Designing a nanobody against a regulator of ribonuclease activity B domain protein

The starting design is a 122-residue nanobody: QVQLVESGGGSAQPGGSLRLSCAVSGSISGILAMGWFRQAPGKQRELVARIRSLSGKKNYADSVKGRFTISRDNGWNTVYLQSNSLKPEDSAVYYCNVLDDDLSTLTVYEYWGQGTQVTVSS

Its target is a regulator of ribonuclease activity B domain-containing protein from Hyphomicrobiales, or possibly one domain of it: MLRRLFPLCMAFVSSVMPVVGSTAMSNDFEKNEEVRQILRKQGDDSRTARVVQHYAYFQTSEARDLYRDFLFARGYKVDRESHQDPYFNPWGIVFSKVQVPNDIDVETEELDINAAKFGGEYDGWESGIVRSP

Computed backbone of the complex, before any changes:
Amino acid sequence: MLRRLFPLCMAFVSSVMPVVGSTAMSNDFEKNEEVRQILRKQGDDSRTARVVQHYAYFQTSEARDLYRDFLFARGYKVDRESHQDPYFNPWGIVFSKVQVPNDIDVETEELDINAAKFGGEYDGWESGIVRSP
Amino acid sequence: QVQLVESGGGSAQPGGSLRLSCAVSGSISGILAMGWFRQAPGKQRELVARIRSLSGKKNYADSVKGRFTISRDNGWNTVYLQSNSLKPEDSAVYYCNVLDDDLSTLTVYEYWGQGTQVTVSS
């Protein structure tokens, strides 16, 4: 739902040549903070638990299956699997857990590292708005 | 109704450059990715470059790495392909593609442009 209204949070990607010690080392935290700031502008301070949806993509269905096993071990629910030929990393998985966006950075780093271990990519997360009283 | 309109194609000499644009309009639910594909006569359509919406991660076909760059505007209304160091084998019709995902319906919609011709003289 929020994905339809927040293309701008997806716009901040480093596209430059490799630079040692550059913005690439901070991208996951910085991207998470951008999403949290968007939530805050909508009255959501990111401190309330809610369902958070995550996205990852893999080169083969076998790699995605290994990642799914990792996700179950971490308490995630798989919401959807997809296959969109002929895209790079065409085997997609959407998964969710009740999480607090303010406290999510360690978990998203783990999701990213493990997706890369299976030759895939972690794409990020989104959530509905939970307004603070 | 989603519409994709490519522009910026044309003729180039070997070593030249072209910048392709794809204007996206209409009602889009949730962009997963935008991409550029190409098809030369007698060949299958192939993925040239793709950018993921949430992460902004980019991927390229091996044949264009270091020469082509995919990008987009801040609003995701336009996706670009900067095509440098062009070779005769880059000659093809280039198509823009958008993957639109609606988790409420579990449907991924693929939208395609009409194509724009790129011709690199031999």
């Amino acid at each position: 739902m929020l994905r339809r209204l927040f293309p701008l949070c997806m716009a901040f990607v480093s596209s430059v040549m490799p630079v040692v010690g550059s913005t690439a080392m901070s991208n996951d935290f910085e991207k998470n903070e951008e999403v949290r700031q968007i939530l805050r502008k909508q009255g959501d301070d990111s401190r309330t638990a809610r369902v958070v949806q995550h996205y990852a993509y893999f080169q083969t269905s076998e790699a995605r299956d290994l990642y799914r096993d990792f996700l179950f071990a971490r308490g995630y629910k798989v919401d959807r699997e997809s296959h969109q030929d002929p895209y790079f990393n065409p085997w997609g998985i959407v998964f969710s857990k009740v999480q607090v966006p303010n406290d999510i950075d360690v978990e998203t780093e783990e999701l990213d590292i493990n997706a890369a271990k299976f030759g895939g990519e972690y794409d990020g997360w989104e959530s509905g708005i939970v307004r603070s009283p | 109704q989603v519409q994709l309109v490519e522009s910026g194609g044309g003729s180039a000499q070997p070593g030249g450059s072209l910048r392709l644009s794809c204007a996206v309009s209409g009602s889009i639910s949730g962009i997963l990715a935008m991409g550029w594909f190409r098809q030369a006569p007698g060949k299958q359509r192939e993925l040239v470059a793709r950018i993921r919406s949430l992460s902004g991660k980019k991927n390229y076909a091996d044949s264009v790495k270091g020469r082509f760059t995919i990008s987009r505007d801040n609003g995701w209304n336009t996706v670009y392909l900067q095509s440098n160091s062009l070779k005769p084998e880059d000659s093809a019709v280039y198509y823009c593609n958008v993957l639109d995902d609606d988790l409420s319906t579990l449907t991924v919609y693929e939208y395609w442009g009409q194509g724009t011709q790129v011709t690199v003289s031999s």

Every structure and outcome here is computed, not measured. Numbering runs sequentially along each chain and follows no antibody scheme.

The nanobody's CDR2 loop lies along the target strand from Glu121 to Gly124, where binder Ser55 pairs backbones with Asp123. Binder Phe37, Leu47, Arg50, Asn97 and Leu99 surround Tyr87 in a target loop. Each new design is made from the best so far, called the reference, and compared with it.

Q: What do R50N and L103P do to the starting design?

A: The design ranks far higher and becomes the reference. Asn50 gives up arginine's salt bridge to target Glu121, but stays against Tyr87, touches Phe88 and hydrogen-bonds to its backbone. The shorter side chain may suit this loop better. Binder position 103 remains peripheral, though the pose shifts and neither mutation can be credited alone.

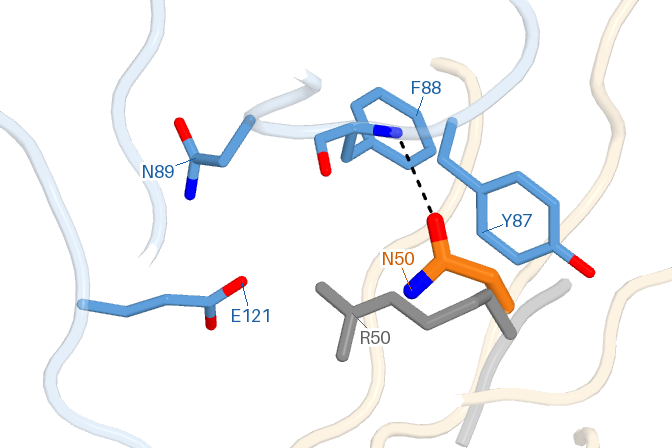
R50N beside target Tyr87, Phe88 and Glu121, with the old side chain gray, the new one orange and target residues blue. Dashes in these pictures mark polar contacts in a single prediction; some don't hold up in repeat predictions, and the text doesn't count them.

Q: What about N50L, R52V and S55Y together?

A: They rank far lower, and the nanobody can no longer be placed reliably. In the reference, all three binder side chains make polar contacts, to target Phe88, Asn89, Glu121 or Asp123. Leucine and valine cannot supply such bonds, which may contribute.

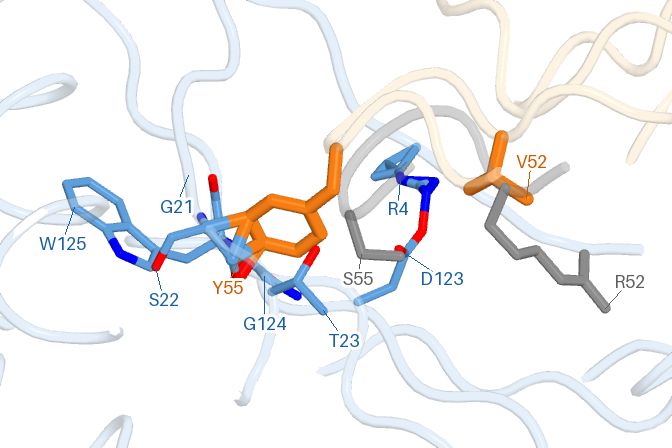
S55Y and R52V with target Asp123, Gly124 and Trp125.

Q: How do L54K and N97F fare?

A: They are predicted to weaken binding greatly. Lys54 loses leucine's contact with target Phe12 and its backbone bond to Asp123. Phe97 still touches target Tyr87 but lacks asparagine's hydrogen bonds, and binder Phe37 leaves that loop. The bulky ring may crowd the pocket.

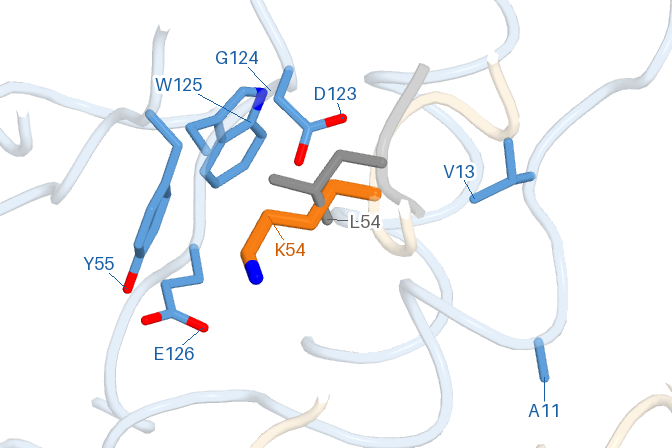
L54K with target Tyr55, Asp123 and Gly124.

Q: And L32V with L99E?

A: This design ranks far lower. Val32 still meets target Tyr55, and Glu99 still meets target Gln84 and Tyr87, but the pose moves and binder Asn50 loses its hold on Phe88. Placing a charge against the target's Tyr87 ring may be costly.

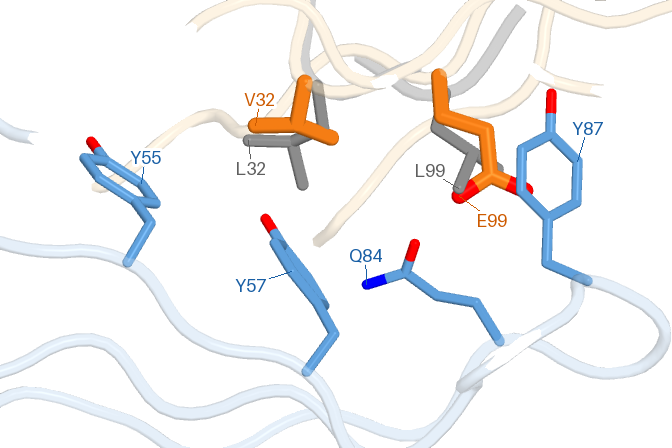
L32V and L99E with target Tyr55, Gln84 and Tyr87.

Q: What happens with G35H alone?

A: It is predicted to strengthen binding and joins the reference. Glycine's backbone bond to target Tyr87 gives way to histidine packing, perhaps filling space beside the ring. As the pose adjusts, binder Lys57 gains a salt bridge to target Asp112 and a bond to the Tyr122 backbone, while binder Asn50 loses its hydrogen bond to Phe88.

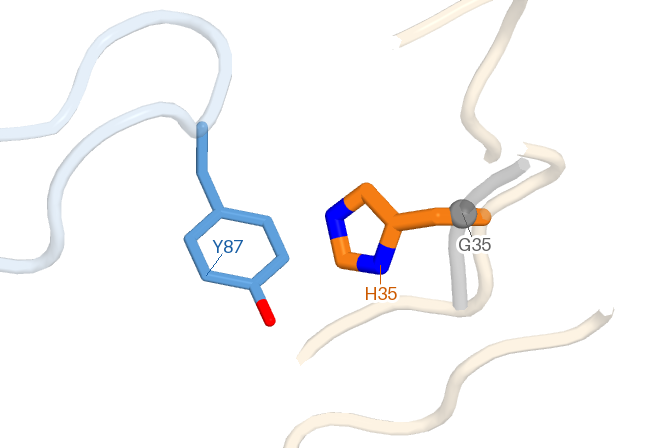
G35H beside target Tyr87.

Q: What follows from G30N, H35G and L99Y?

A: They are expected to hurt badly. Asn30 gains hydrogen bonds to target Tyr55 and Glu126, and Tyr99 bonds to the backbone of target Asp85. However, the histidine packing disappears, and binder Arg52 loses its salt bridge to Glu121. The new bonds apparently do not compensate.

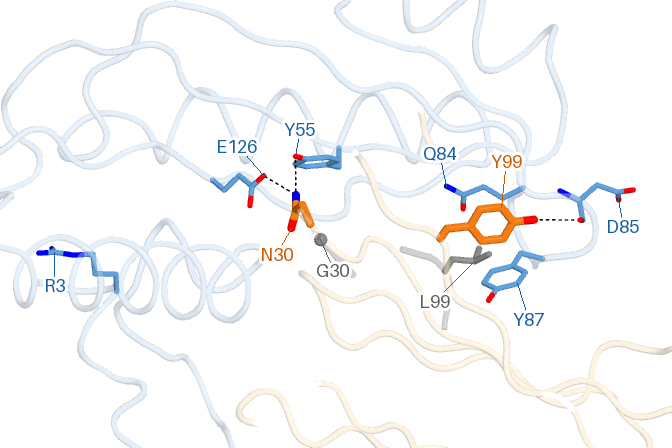
L99Y and G30N with target Tyr55, Asp85, Tyr87 and Glu126.

Q: Where do S55F, K58T and L106G take the design?

A: It ranks higher, and all three mutations are carried forward. Phe55 keeps serine's backbone pairing with target Asp123 and trades a side-chain hydrogen bond for packing across Asp28, Lys31, Tyr122 and Gly124. A ring spanning helix and strand is a plausible benefit. Binder Thr58 and Gly106 make no lasting contact, but their effects are not separated out.

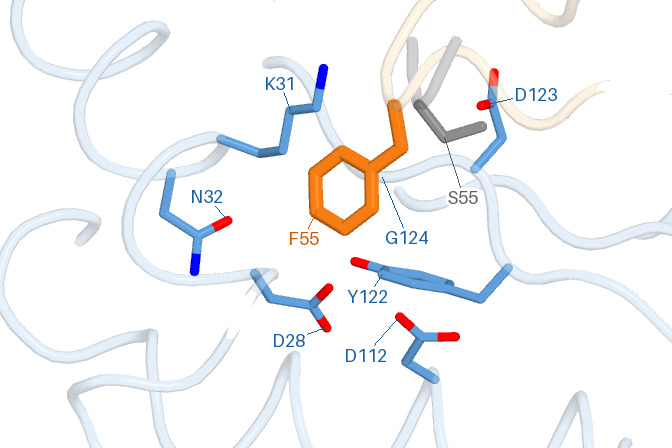
S55F with target Asp28, Lys31, Tyr122 and Asp123.

Q: What does I31L do?

A: The ranking hardly moves, so the reference stays. Neither isoleucine nor leucine holds a steady contact with the target in this comparison.

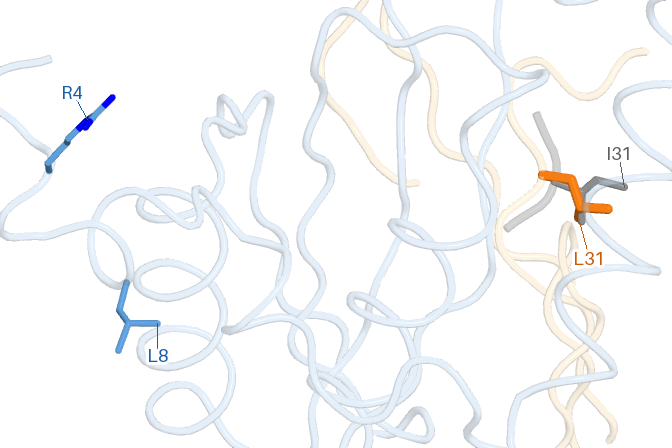
I31L with target Arg4 and Leu8.

Q: How does N59E with V108N compare?

A: The pair is predicted to destabilize the complex. Glu59 stays against target Phe88 but loses the hydrogen bond to Glu121, possibly because the two acids repel. Asn108 replaces valine's packing against target Gln84 with a backbone bond.

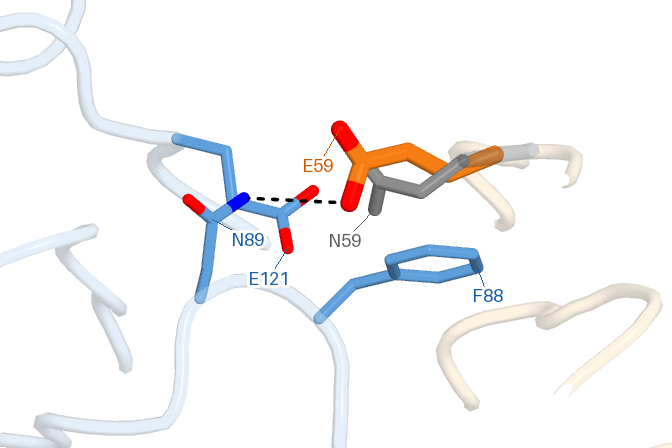
N59E with target Phe88, Asn89 and Glu121.

Q: What about G30N by itself?

A: It ranks about level and is not kept. Where glycine only grazes target Arg4, asparagine hydrogen-bonds to target Tyr55, while binder Phe55 loses its backbone bond to target Lys31. An added hydrogen bond need not be a net gain.

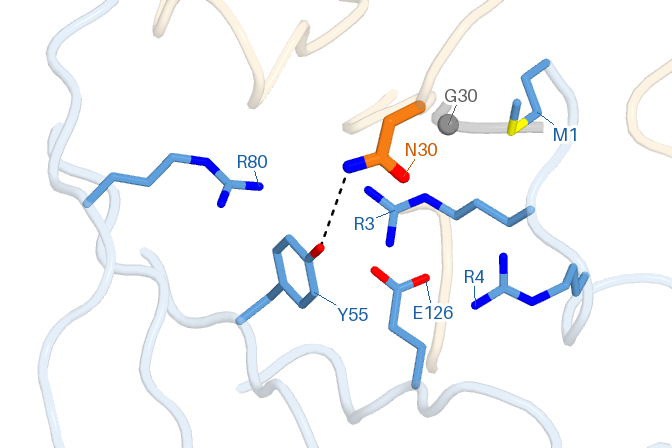
G30N with target Arg4, Tyr55 and Glu126.

Q: What comes of G30Q, H35F and F55H?

A: Predicted binding weakens sharply. Gln30 only brushes the target, and Phe35 still touches target Tyr87. His55 keeps the strand pairing but loses contact with target Asp28 and the backbone bond to Lys31. The pose shifts, and these modest contact changes do not fully explain the drop.

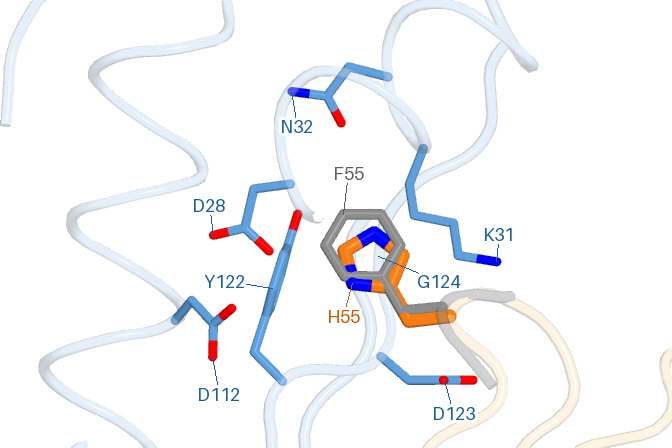
F55H with target Asp28, Lys31 and Asp123.

Q: And L54V, F55Y and N59D?

A: This design ranks lower. The shorter Val54 no longer reaches target Tyr55. The binder's new Tyr55 keeps phenylalanine's packing, gaining a bond to target Asn32 and losing one to Lys31. Asp59, like glutamate before it, loses the bond to target Glu121, again suggesting repulsion.

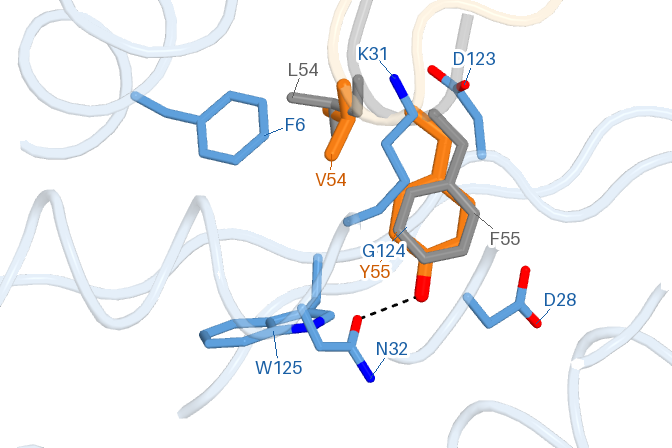
F55Y and L54V with target Lys31, Asn32, Asp123 and Trp125.

Q: How do H35G, F55S and L99Y fare together?

A: They are predicted to destabilize the complex greatly. Gly35 offers target Tyr87 only a backbone bond, and Ser55 gives up the ring's packing against the target helix. Tyr99 adds contact with target Gln84, but binder Ser53 and Gly56 lose their bonds to Asp123. Both main patches appear disturbed.

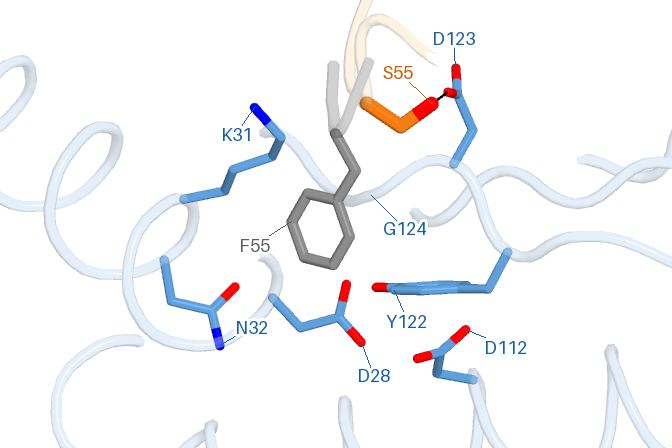
F55S with target Asp28, Lys31 and Asp123.

Q: What is the effect of I31L, R52Y and L54I?

A: Predicted binding is about unchanged, and the reference stands. Tyr52 loses arginine's salt bridge to target Glu121, but still lies against Tyr57 and Asp123 and bonds to Asn89. Ile54 adds contact with target Phe6, and Leu31 a backbone bond to target Arg4. Gains may offset losses.

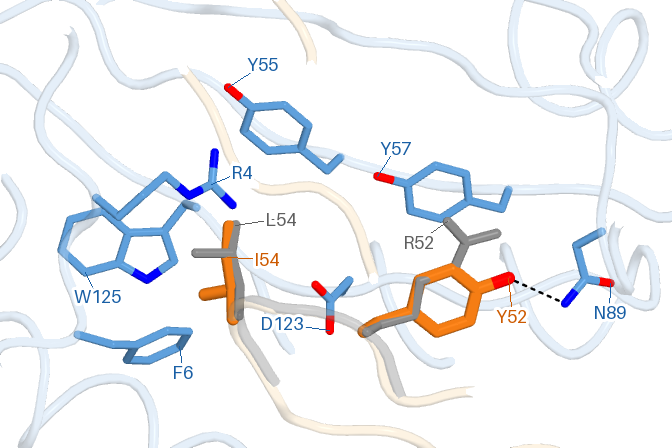
L54I and R52Y with target Phe6, Tyr57, Asn89 and Asp123.

Q: Where does L32Y rank?

A: About even with the reference, and it is set aside. Tyr32 loses leucine's contact with target Tyr55, but the pose shifts and binder Ile31 takes up that contact, which may compensate.

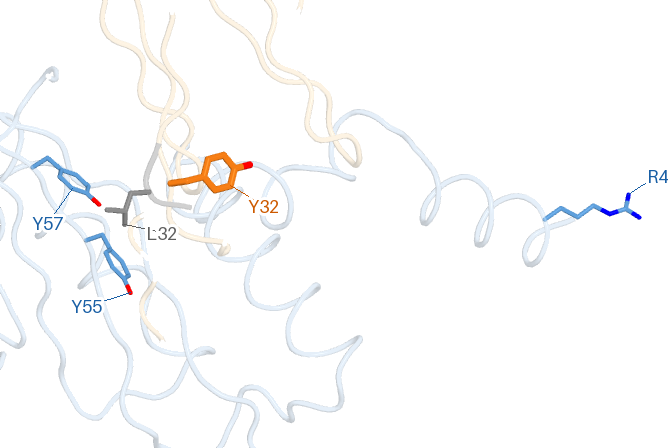
L32Y with target Arg4, Tyr55 and Tyr57.

Q: What does L54F do?

A: It is expected neither to help nor to hurt, so leucine stays. Phe54 keeps the contacts with target Tyr55, Asp123 and Gly124, exchanging Trp125 for Phe6 and Glu126. The site seems to accept several large hydrophobic shapes.

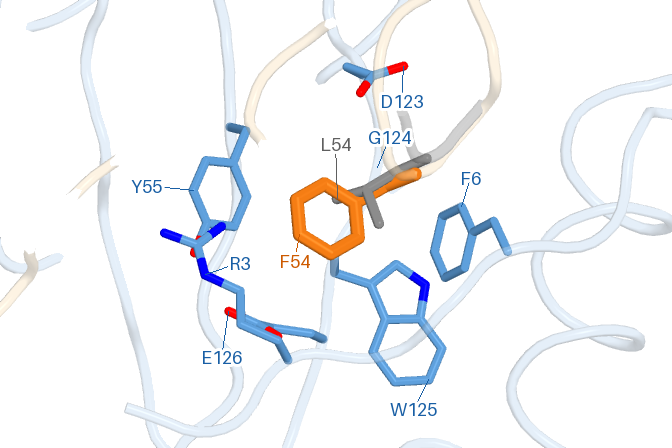
L54F with target Phe6, Tyr55, Trp125 and Glu126.

The best design overall carries G35H, R50N, S55F, K58T, L103P and L106G. It ranks far higher than the start, and its interface is predicted with confidence. Its sequence is: QVQLVESGGGSAQPGGSLRLSCAVSGSISGILAMHWFRQAPGKQRELVANIRSLFGKTNYADSVKGRFTISRDNGWNTVYLQSNSLKPEDSAVYYCNVLDDDPSTGTVYEYWGQGTQVTVSS

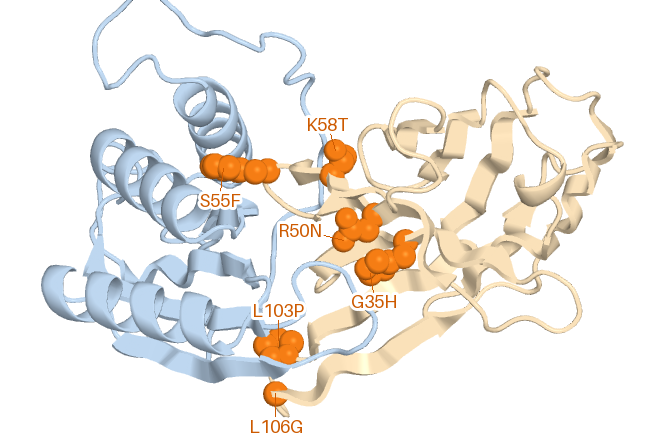
The final complex, with the target pale blue, the binder pale orange and side chains that differ from the start as orange spheres.

The predictions favor a binder that holds two patches of this target. One is the loop bearing Tyr87 and Phe88. Binder His35, Phe37, Leu47 and Leu99 enclose the tyrosine, Asn97 and Glu110 hydrogen-bond to it, and a compact Asn50 lies against the phenylalanine.

The other is the target strand around Asp123, bound by the backbone of binder residues 53 to 56. Here the predictions favor phenylalanine at binder position 55, reaching the adjacent helix, a large hydrophobic residue at 54, lysine at 57 toward target Asp112, and neutral asparagine at 59 beside target Glu121. Binder Arg52 links the patches, although tyrosine is tolerated there in one combination. Single mutations at binder positions 30 to 32 change little.

The predictions disfavor designs with acids at binder positions 59 or 99, aromatic rings at 97 or 99, lysine or valine at 54, or replacements for His35 and Phe55. These warnings come mostly from combined mutations, so each is only a likely liability.